The binder covers a two-part surface on a WGR domain-containing protein from Bradyrhizobium valentinum: a set of strands and loops bearing exposed aromatic side chains, and a neighbouring helical face rich in lysine and arginine.

Target sequence: MRSADVQEGFYYEKANRRGWLRLAVKVRGDTVTYIDFTGIGECTGFGRWAQRRLTLAEARAEFPREVAKISEQIAIVSAKAEATNFRARHS

The starting design, a three-helix minibinder of 75 residues: SMATIERLQSLSRQIVEARRRGASSERIQRLLSEYDRVLDEVAAEFAGDDPEERESLKKQTRANLILDIELVLRQ

Nobody has measured binding here; every structure and outcome is a computed prediction. All mutations are in the binder, and each trial is made on, and compared with, the running best, which at first is the starting design.

## Trial 1: positions 5 and 64

Q: A basic question first: what does I5->F/N64->S do to affinity for the target?

A: It sharply reduces predicted affinity. In the starting design, I5 on the first helix rests against target F37, while N64 on the third hydrogen-bonds to the backbone of target T38 and I40. The variant cannot be placed reliably. Phenylalanine may be too bulky or serine too short, but this trial cannot separate the two.

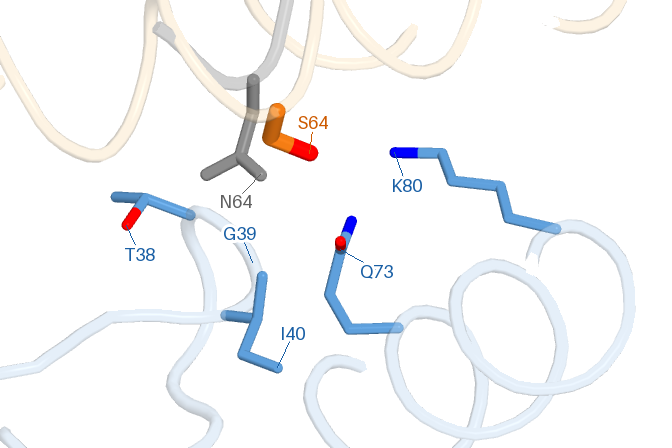
N64->S beside target T38, G39 and I40, with the old side chain gray, the new one orange and target residues blue, as in all the close-ups. Throughout, dashed lines are the polar contacts of just the one model drawn; a bond that most other predictions lack is treated as absent in the text.

## Trial 2: position 64

Q: How does N64->D change affinity for the target?

A: It probably lowers it a great deal, and no dependable binding geometry emerges. Aspartate has nearly the shape of asparagine but cannot donate a hydrogen bond. That suggests the target backbone at T38 and I40 needs the amide, or tolerates a nearby negative charge poorly.

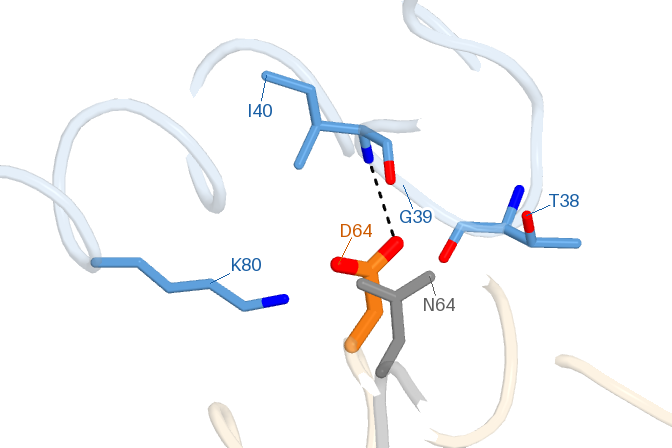
N64->D with target T38, G39, I40 and K80.

## Trial 3: position 57

Q: How would you characterise the impact of L57->E on the bound state?

A: The modelled bound state is strongly destabilised. L57, on the third helix, lies against target W20 and F37. The glutamate variant's position is uncertain, plausibly because covering these aromatic rings with a carboxylate strips it of water and offers little in return.

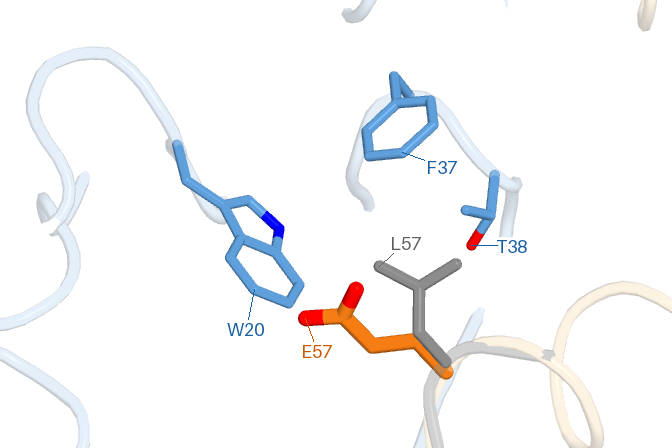
L57->E, laid onto the earlier design's pose, with target W20, F37 and T38.

## Trial 4: position 46

Q: Does F46->A improve complementarity at the interface?

A: No, predicted binding worsens. F46, near the end of the second helix, contacts target W20 and F37 and makes a backbone hydrogen bond to target R17. With alanine there is no trustworthy placement. Removing the ring probably leaves the aromatic patch poorly covered.

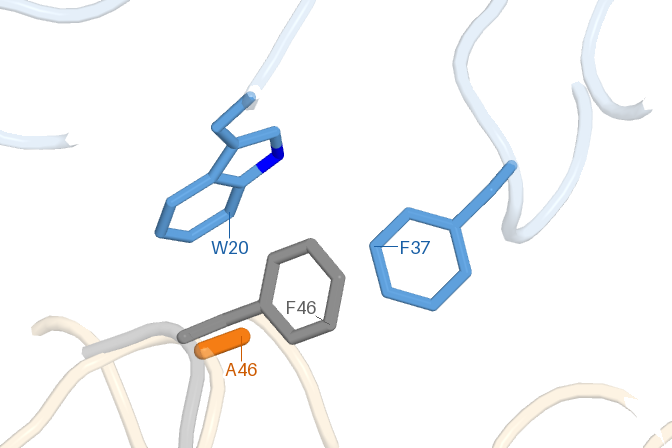
F46->A next to target W20 and F37.

## Trial 5: position 71

Q: What does L71->F do to affinity for the target?

A: It raises predicted affinity. Leucine, late in the third helix, only grazes target K80 and T84, whereas phenylalanine settles against target K80 and A83. The broad ring seems to suit the nonpolar surface formed by a lysine's carbon chain and an alanine's methyl group. L71->F joins the running best.

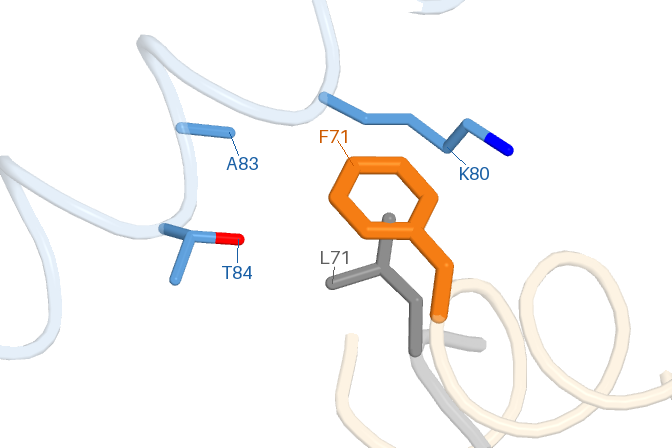
L71->F with target K80, A83 and T84.

## Trial 6: position 60

Q: How does Q60->S change affinity for the target?

A: It probably leaves it about unchanged. Q60, on the third helix, sits against target G41; serine only brushes target Y34, T38 and I40. Binder F46 also gains contact with target R17. Glutamine apparently contributes little in this design, though the running best retains it.

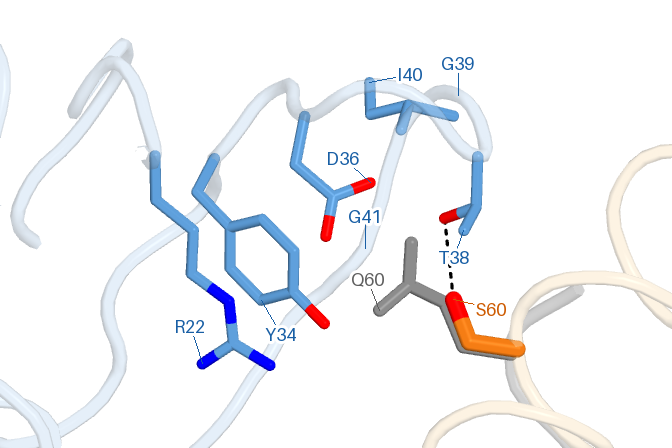
Q60->S among target Y34, T38, I40 and G41.

## Trial 7: position 71

Q: What impact does F71->A have on the bound state?

A: It is predicted to destabilise it. The ring's contacts with target K80 and A83 disappear, and alanine finds no lasting partner. A new salt bridge between binder E45 and target R17 evidently does not compensate, so F71 stays.

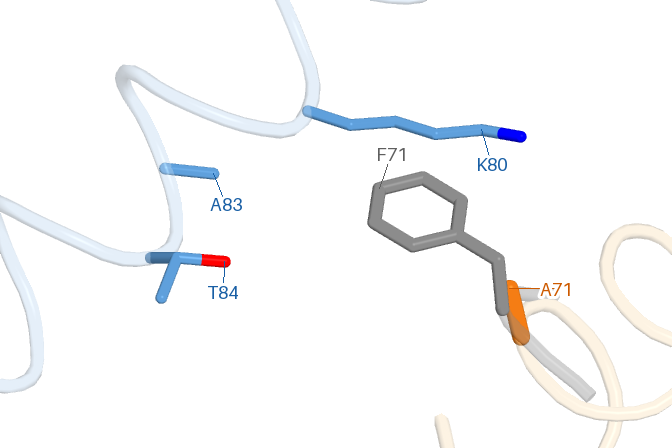
F71->A opposite target K80, A83 and T84.

## Trial 8: position 64

Q: Does N64->H make for a better fit with the target?

A: No, binding is expected to be far worse. N64 nestles against target G39 and I40 while hydrogen-bonding to the backbone of target T38 and I40. The histidine variant has no reliable docked position. Histidine can donate hydrogen bonds, so its failure alongside aspartate suggests that the site needs both asparagine's compact shape and its chemistry.

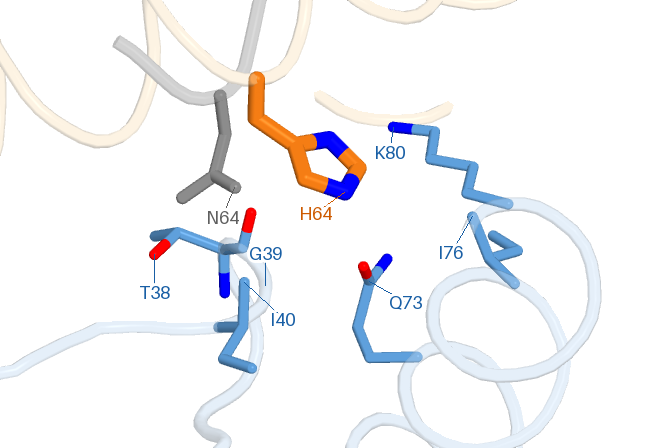
N64->H with target T38, G39, I40, Q73 and K80.

## Trial 9: position 5

Q: Another simple question: what does I5->N do to affinity?

A: It greatly reduces predicted affinity. Isoleucine gives target F37 a hydrophobic partner, and with asparagine the binder's placement becomes doubtful. A polar amide probably covers the ring poorly, and it may also weaken the binder's own helix.

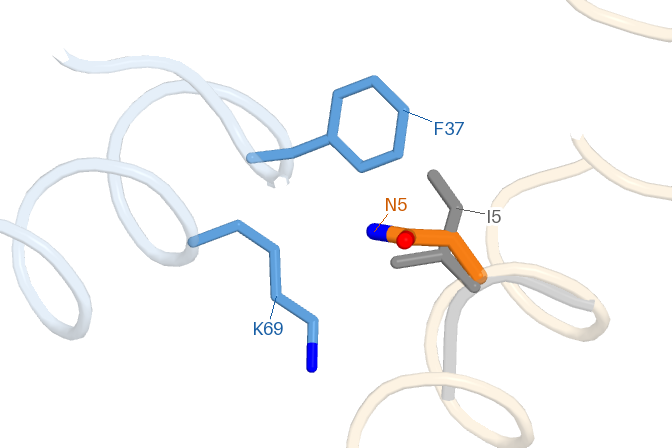
I5->N near target F37 and K69.

## Trial 10: positions 49 and 57

Q: How does D49->P/L57->R change affinity for the target?

A: It probably lowers it steeply. D49, in the loop between the second and third helices, only skims target R17, while L57 leans on target W20. No convincing complex is predicted. A charge at 57 would fit the earlier trouble with glutamate, but proline could also distort the loop.

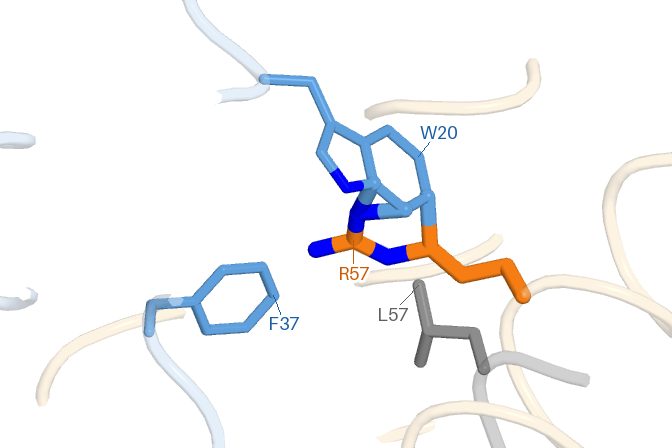
L57->R beside target W20 and F37.

## Trial 11: positions 57 and 71

Q: How would you describe the effect of L57->M/F71->Q on the bound state?

A: The computed bound state is destabilised. Methionine keeps leucine's contact with target W20 and also reaches target F37, and binder E45 forms a salt bridge with target R17. Glutamine, however, makes only glancing contact with target K80, A83 and R87. Losing the ring is the likelier cause, given the alanine result at 71, although methionine is not tested alone.

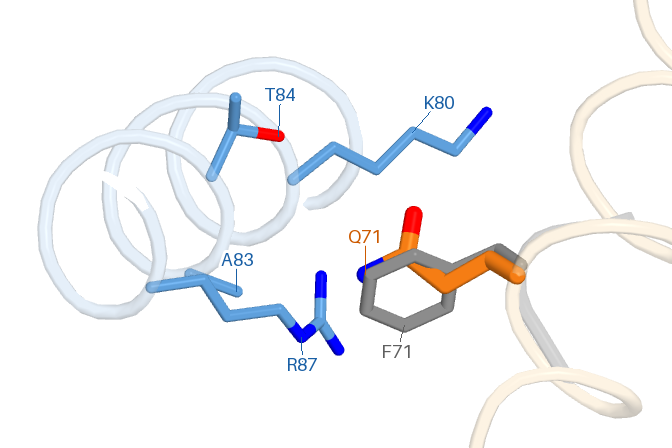
F71->Q with target K80, A83, T84 and R87.

## Trial 12: position 71

Q: Does F71->K improve complementarity with the target?

A: No, predicted binding worsens greatly. Where phenylalanine lies against target K80 and A83, lysine makes only slight contact with K80. The loss is larger than with alanine, perhaps because it also brings a positive charge to an already positive helix.

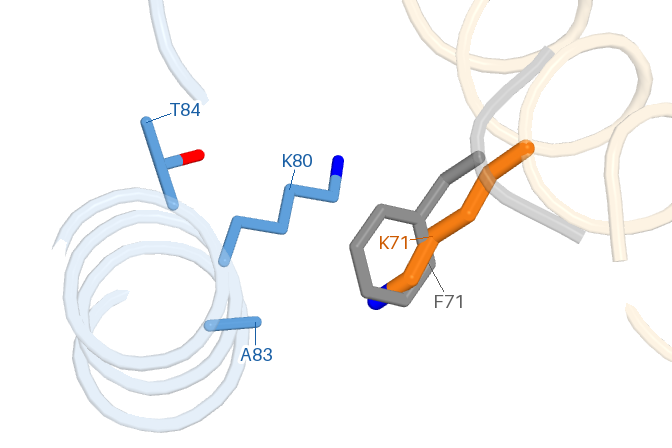
F71->K facing target K80, A83 and T84.

## Trial 13: positions 46 and 60

Q: What does F46->L/Q60->E do to affinity?

A: It reduces predicted affinity by a large margin. Beforehand, F46 covers target W20 and F37, and Q60 meets target G41; afterwards the binding arrangement is unresolved. Leucine may cover the aromatics less well, and glutamate may be repelled by target D36. Either or both could be responsible.

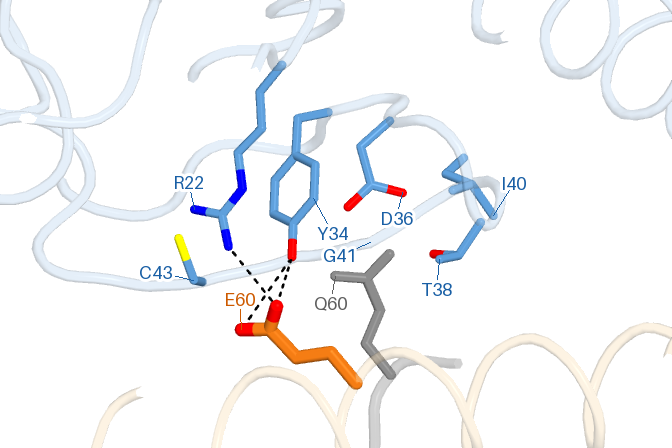
Q60->E with target R22, Y34, D36, T38 and G41.

## Trial 14: positions 47 and 53

Q: How does A47->P/E53->D change affinity for the target?

A: It probably lowers it drastically, leaving no credible docking. A47 makes a backbone hydrogen bond to target R17, and E53, early in the third helix, lies along target K14 and W20 and hydrogen-bonds to target W49. Proline could disrupt the end of the second helix, while aspartate keeps the charge but may fall short of W49. Their effects cannot be separated.

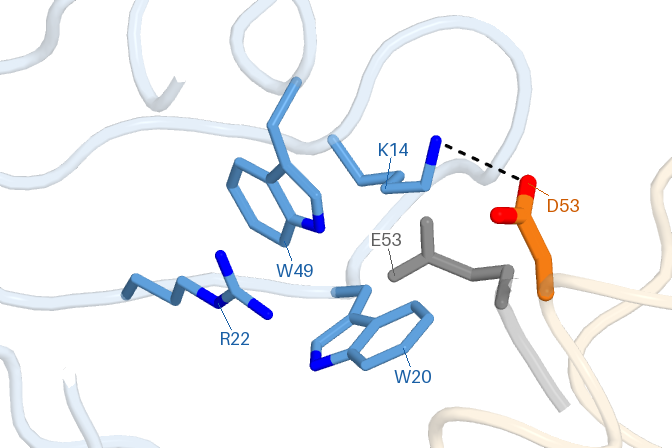
E53->D among target K14, W20, R22 and W49.

## Trial 15: position 9

Q: How would you characterise the impact of Q9->V on the bound state?

A: The bound state is predicted to be much less stable. From the first helix, Q9 hydrogen-bonds to target K69 and the backbone of target F37. Valine's side chain can do neither, which may be why the variant cannot be positioned with confidence.

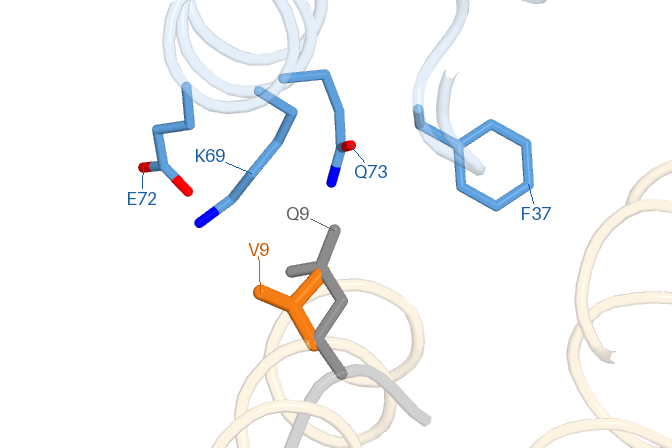
Q9->V with target F37, K69, E72 and Q73.

## Trial 16: position 12

Q: Does S12->R improve complementarity at the interface?

A: Yes, predicted binding improves greatly. Serine, on the first helix, has no consistent target contact, but arginine reaches across to hydrogen-bond with target Q73 and the backbone of target T38. Binder N64 trades its own hydrogen bond to that backbone for close contact with T38. Arginine's length and multiple donors seem to outweigh its proximity to the positive target K80. S12->R is carried forward.

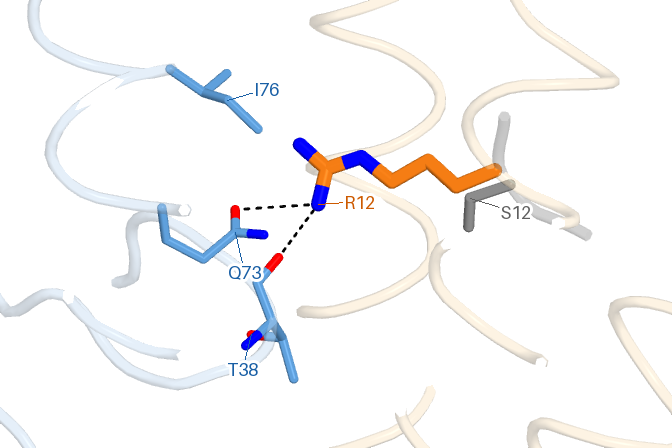
S12->R with target T38, Q73 and I76.

## Trial 17: position 2

Q: In simple terms, what does M2->H do to affinity?

A: It reduces predicted affinity. M2, at the start of the first helix, lies across target R65, E66 and K69, while histidine keeps only R65. Flexible methionine probably follows their carbon chains better than a rigid ring can. Elsewhere, binder Q60 loses contact with target G41, and binder R74 is no longer close to the like-charged target R87. M2 stays.

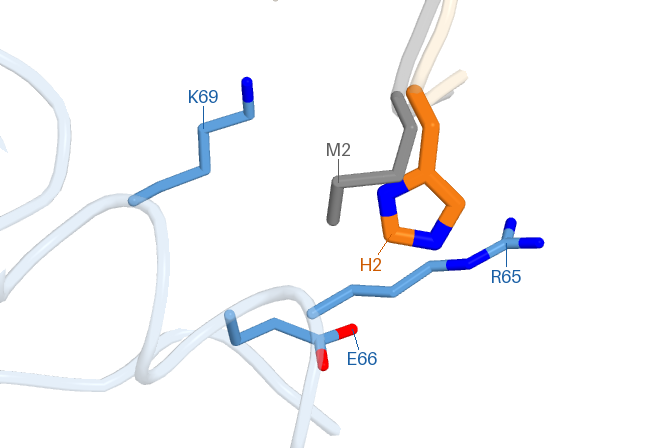
M2->H against target R65, E66 and K69.

## Trial 18: positions 60 and 67

Q: How does Q60->K/L67->S change affinity for the target?

A: It probably raises it. In the running best, Q60 hydrogen-bonds to target Y34, D36 and T38. Lysine forms a salt bridge with D36, hydrogen-bonds to T38 and the G39 backbone, and lies along Y34, I40 and G41. Further along the third helix, L67 hardly reaches target I40 and K80, whereas serine hydrogen-bonds to K80.

Binder T61 also gains a hydrogen bond to target T38, though binder E53 loses a salt bridge to target K14, and binder L57 and N64 lose contact with target F37 and T38, respectively. Both mutations appear to suit their polar surroundings, so neither gets sole credit. Both enter the running best.

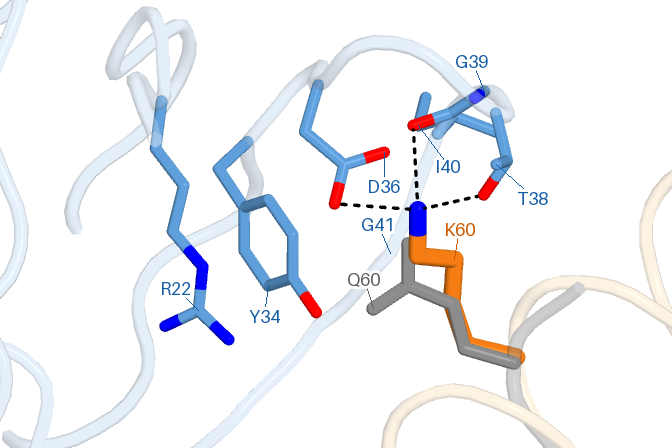
Q60->K with target Y34, D36, T38, G39, I40 and G41.

## Trial 19: positions 2 and 46

Q: What impact does M2->N/F46->W have on the bound state?

A: The modelled bound state is essentially unaltered. Asparagine gives up methionine's contacts with target R65, E66 and K69, apart from a light touch on K69. Tryptophan keeps phenylalanine's contacts with target W20 and F37 and also rests against target R17. A loss and a gain may cancel, or both effects may be small. Neither mutation is kept.

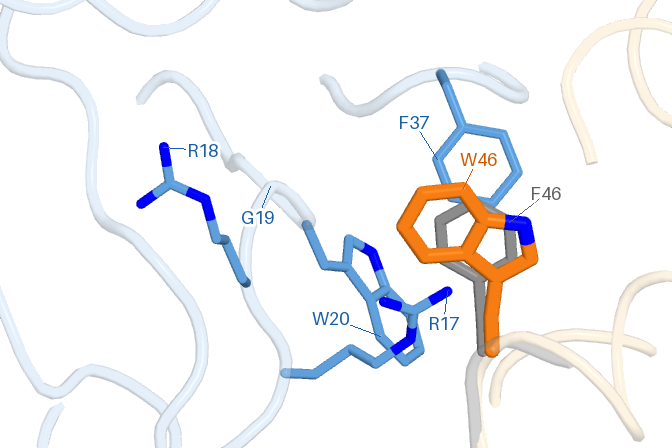
F46->W with target R17, W20 and F37.

## What the target wants

The best design overall comes from trial 18. It carries S12->R/Q60->K/L67->S/L71->F and has a confidently modelled interface, with predicted binding far better than at the start.

Final sequence: SMATIERLQSLRRQIVEARRRGASSERIQRLLSEYDRVLDEVAAEFAGDDPEERESLKKKTRANLISDIEFVLRQ

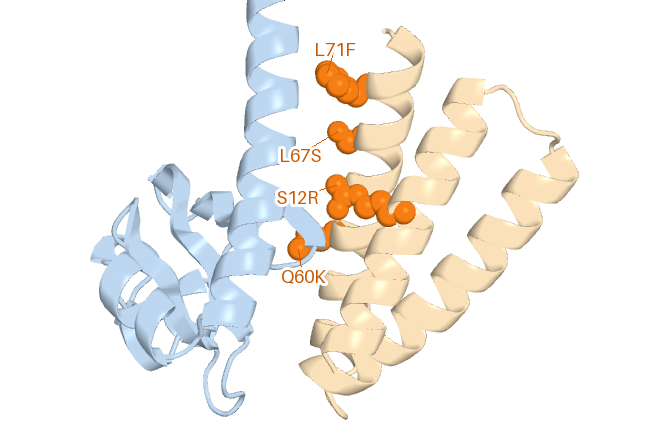
The whole final complex, with the target pale blue, the binder pale orange and side chains that differ from the start as orange spheres.

The predictions favor hydrophobic cover for target W20 and F37, supplied by binder I5, V42, F46 and L57. Position 46 suits an aromatic ring, with tryptophan tolerated in a paired mutation. Along the target helix, they favor methionine at 2 against R65, E66 and K69, and phenylalanine at 71 against K80 and A83.

The target stretch from D36 to I40 appears to want well-placed hydrogen-bond donors: glutamine at 9, asparagine at 64 and arginine at 12, which also reaches target Q73 and gives the largest predicted gain. Lysine at 60, facing target D36, and serine at 67, facing target K80, are favored as a pair. Binder E6, E53 and D68 supply salt bridges to target K69, R22 and K80, respectively, though none is tested alone.

The predictions argue against a polar residue at 5, a charge at 57, alanine at 46, valine at 9, histidine at 2, small or polar side chains at 71 (especially lysine), and even close substitutes for N64. Prolines at 47 and 49 and glutamate at 60 are also suspect, but appear only alongside other mutations.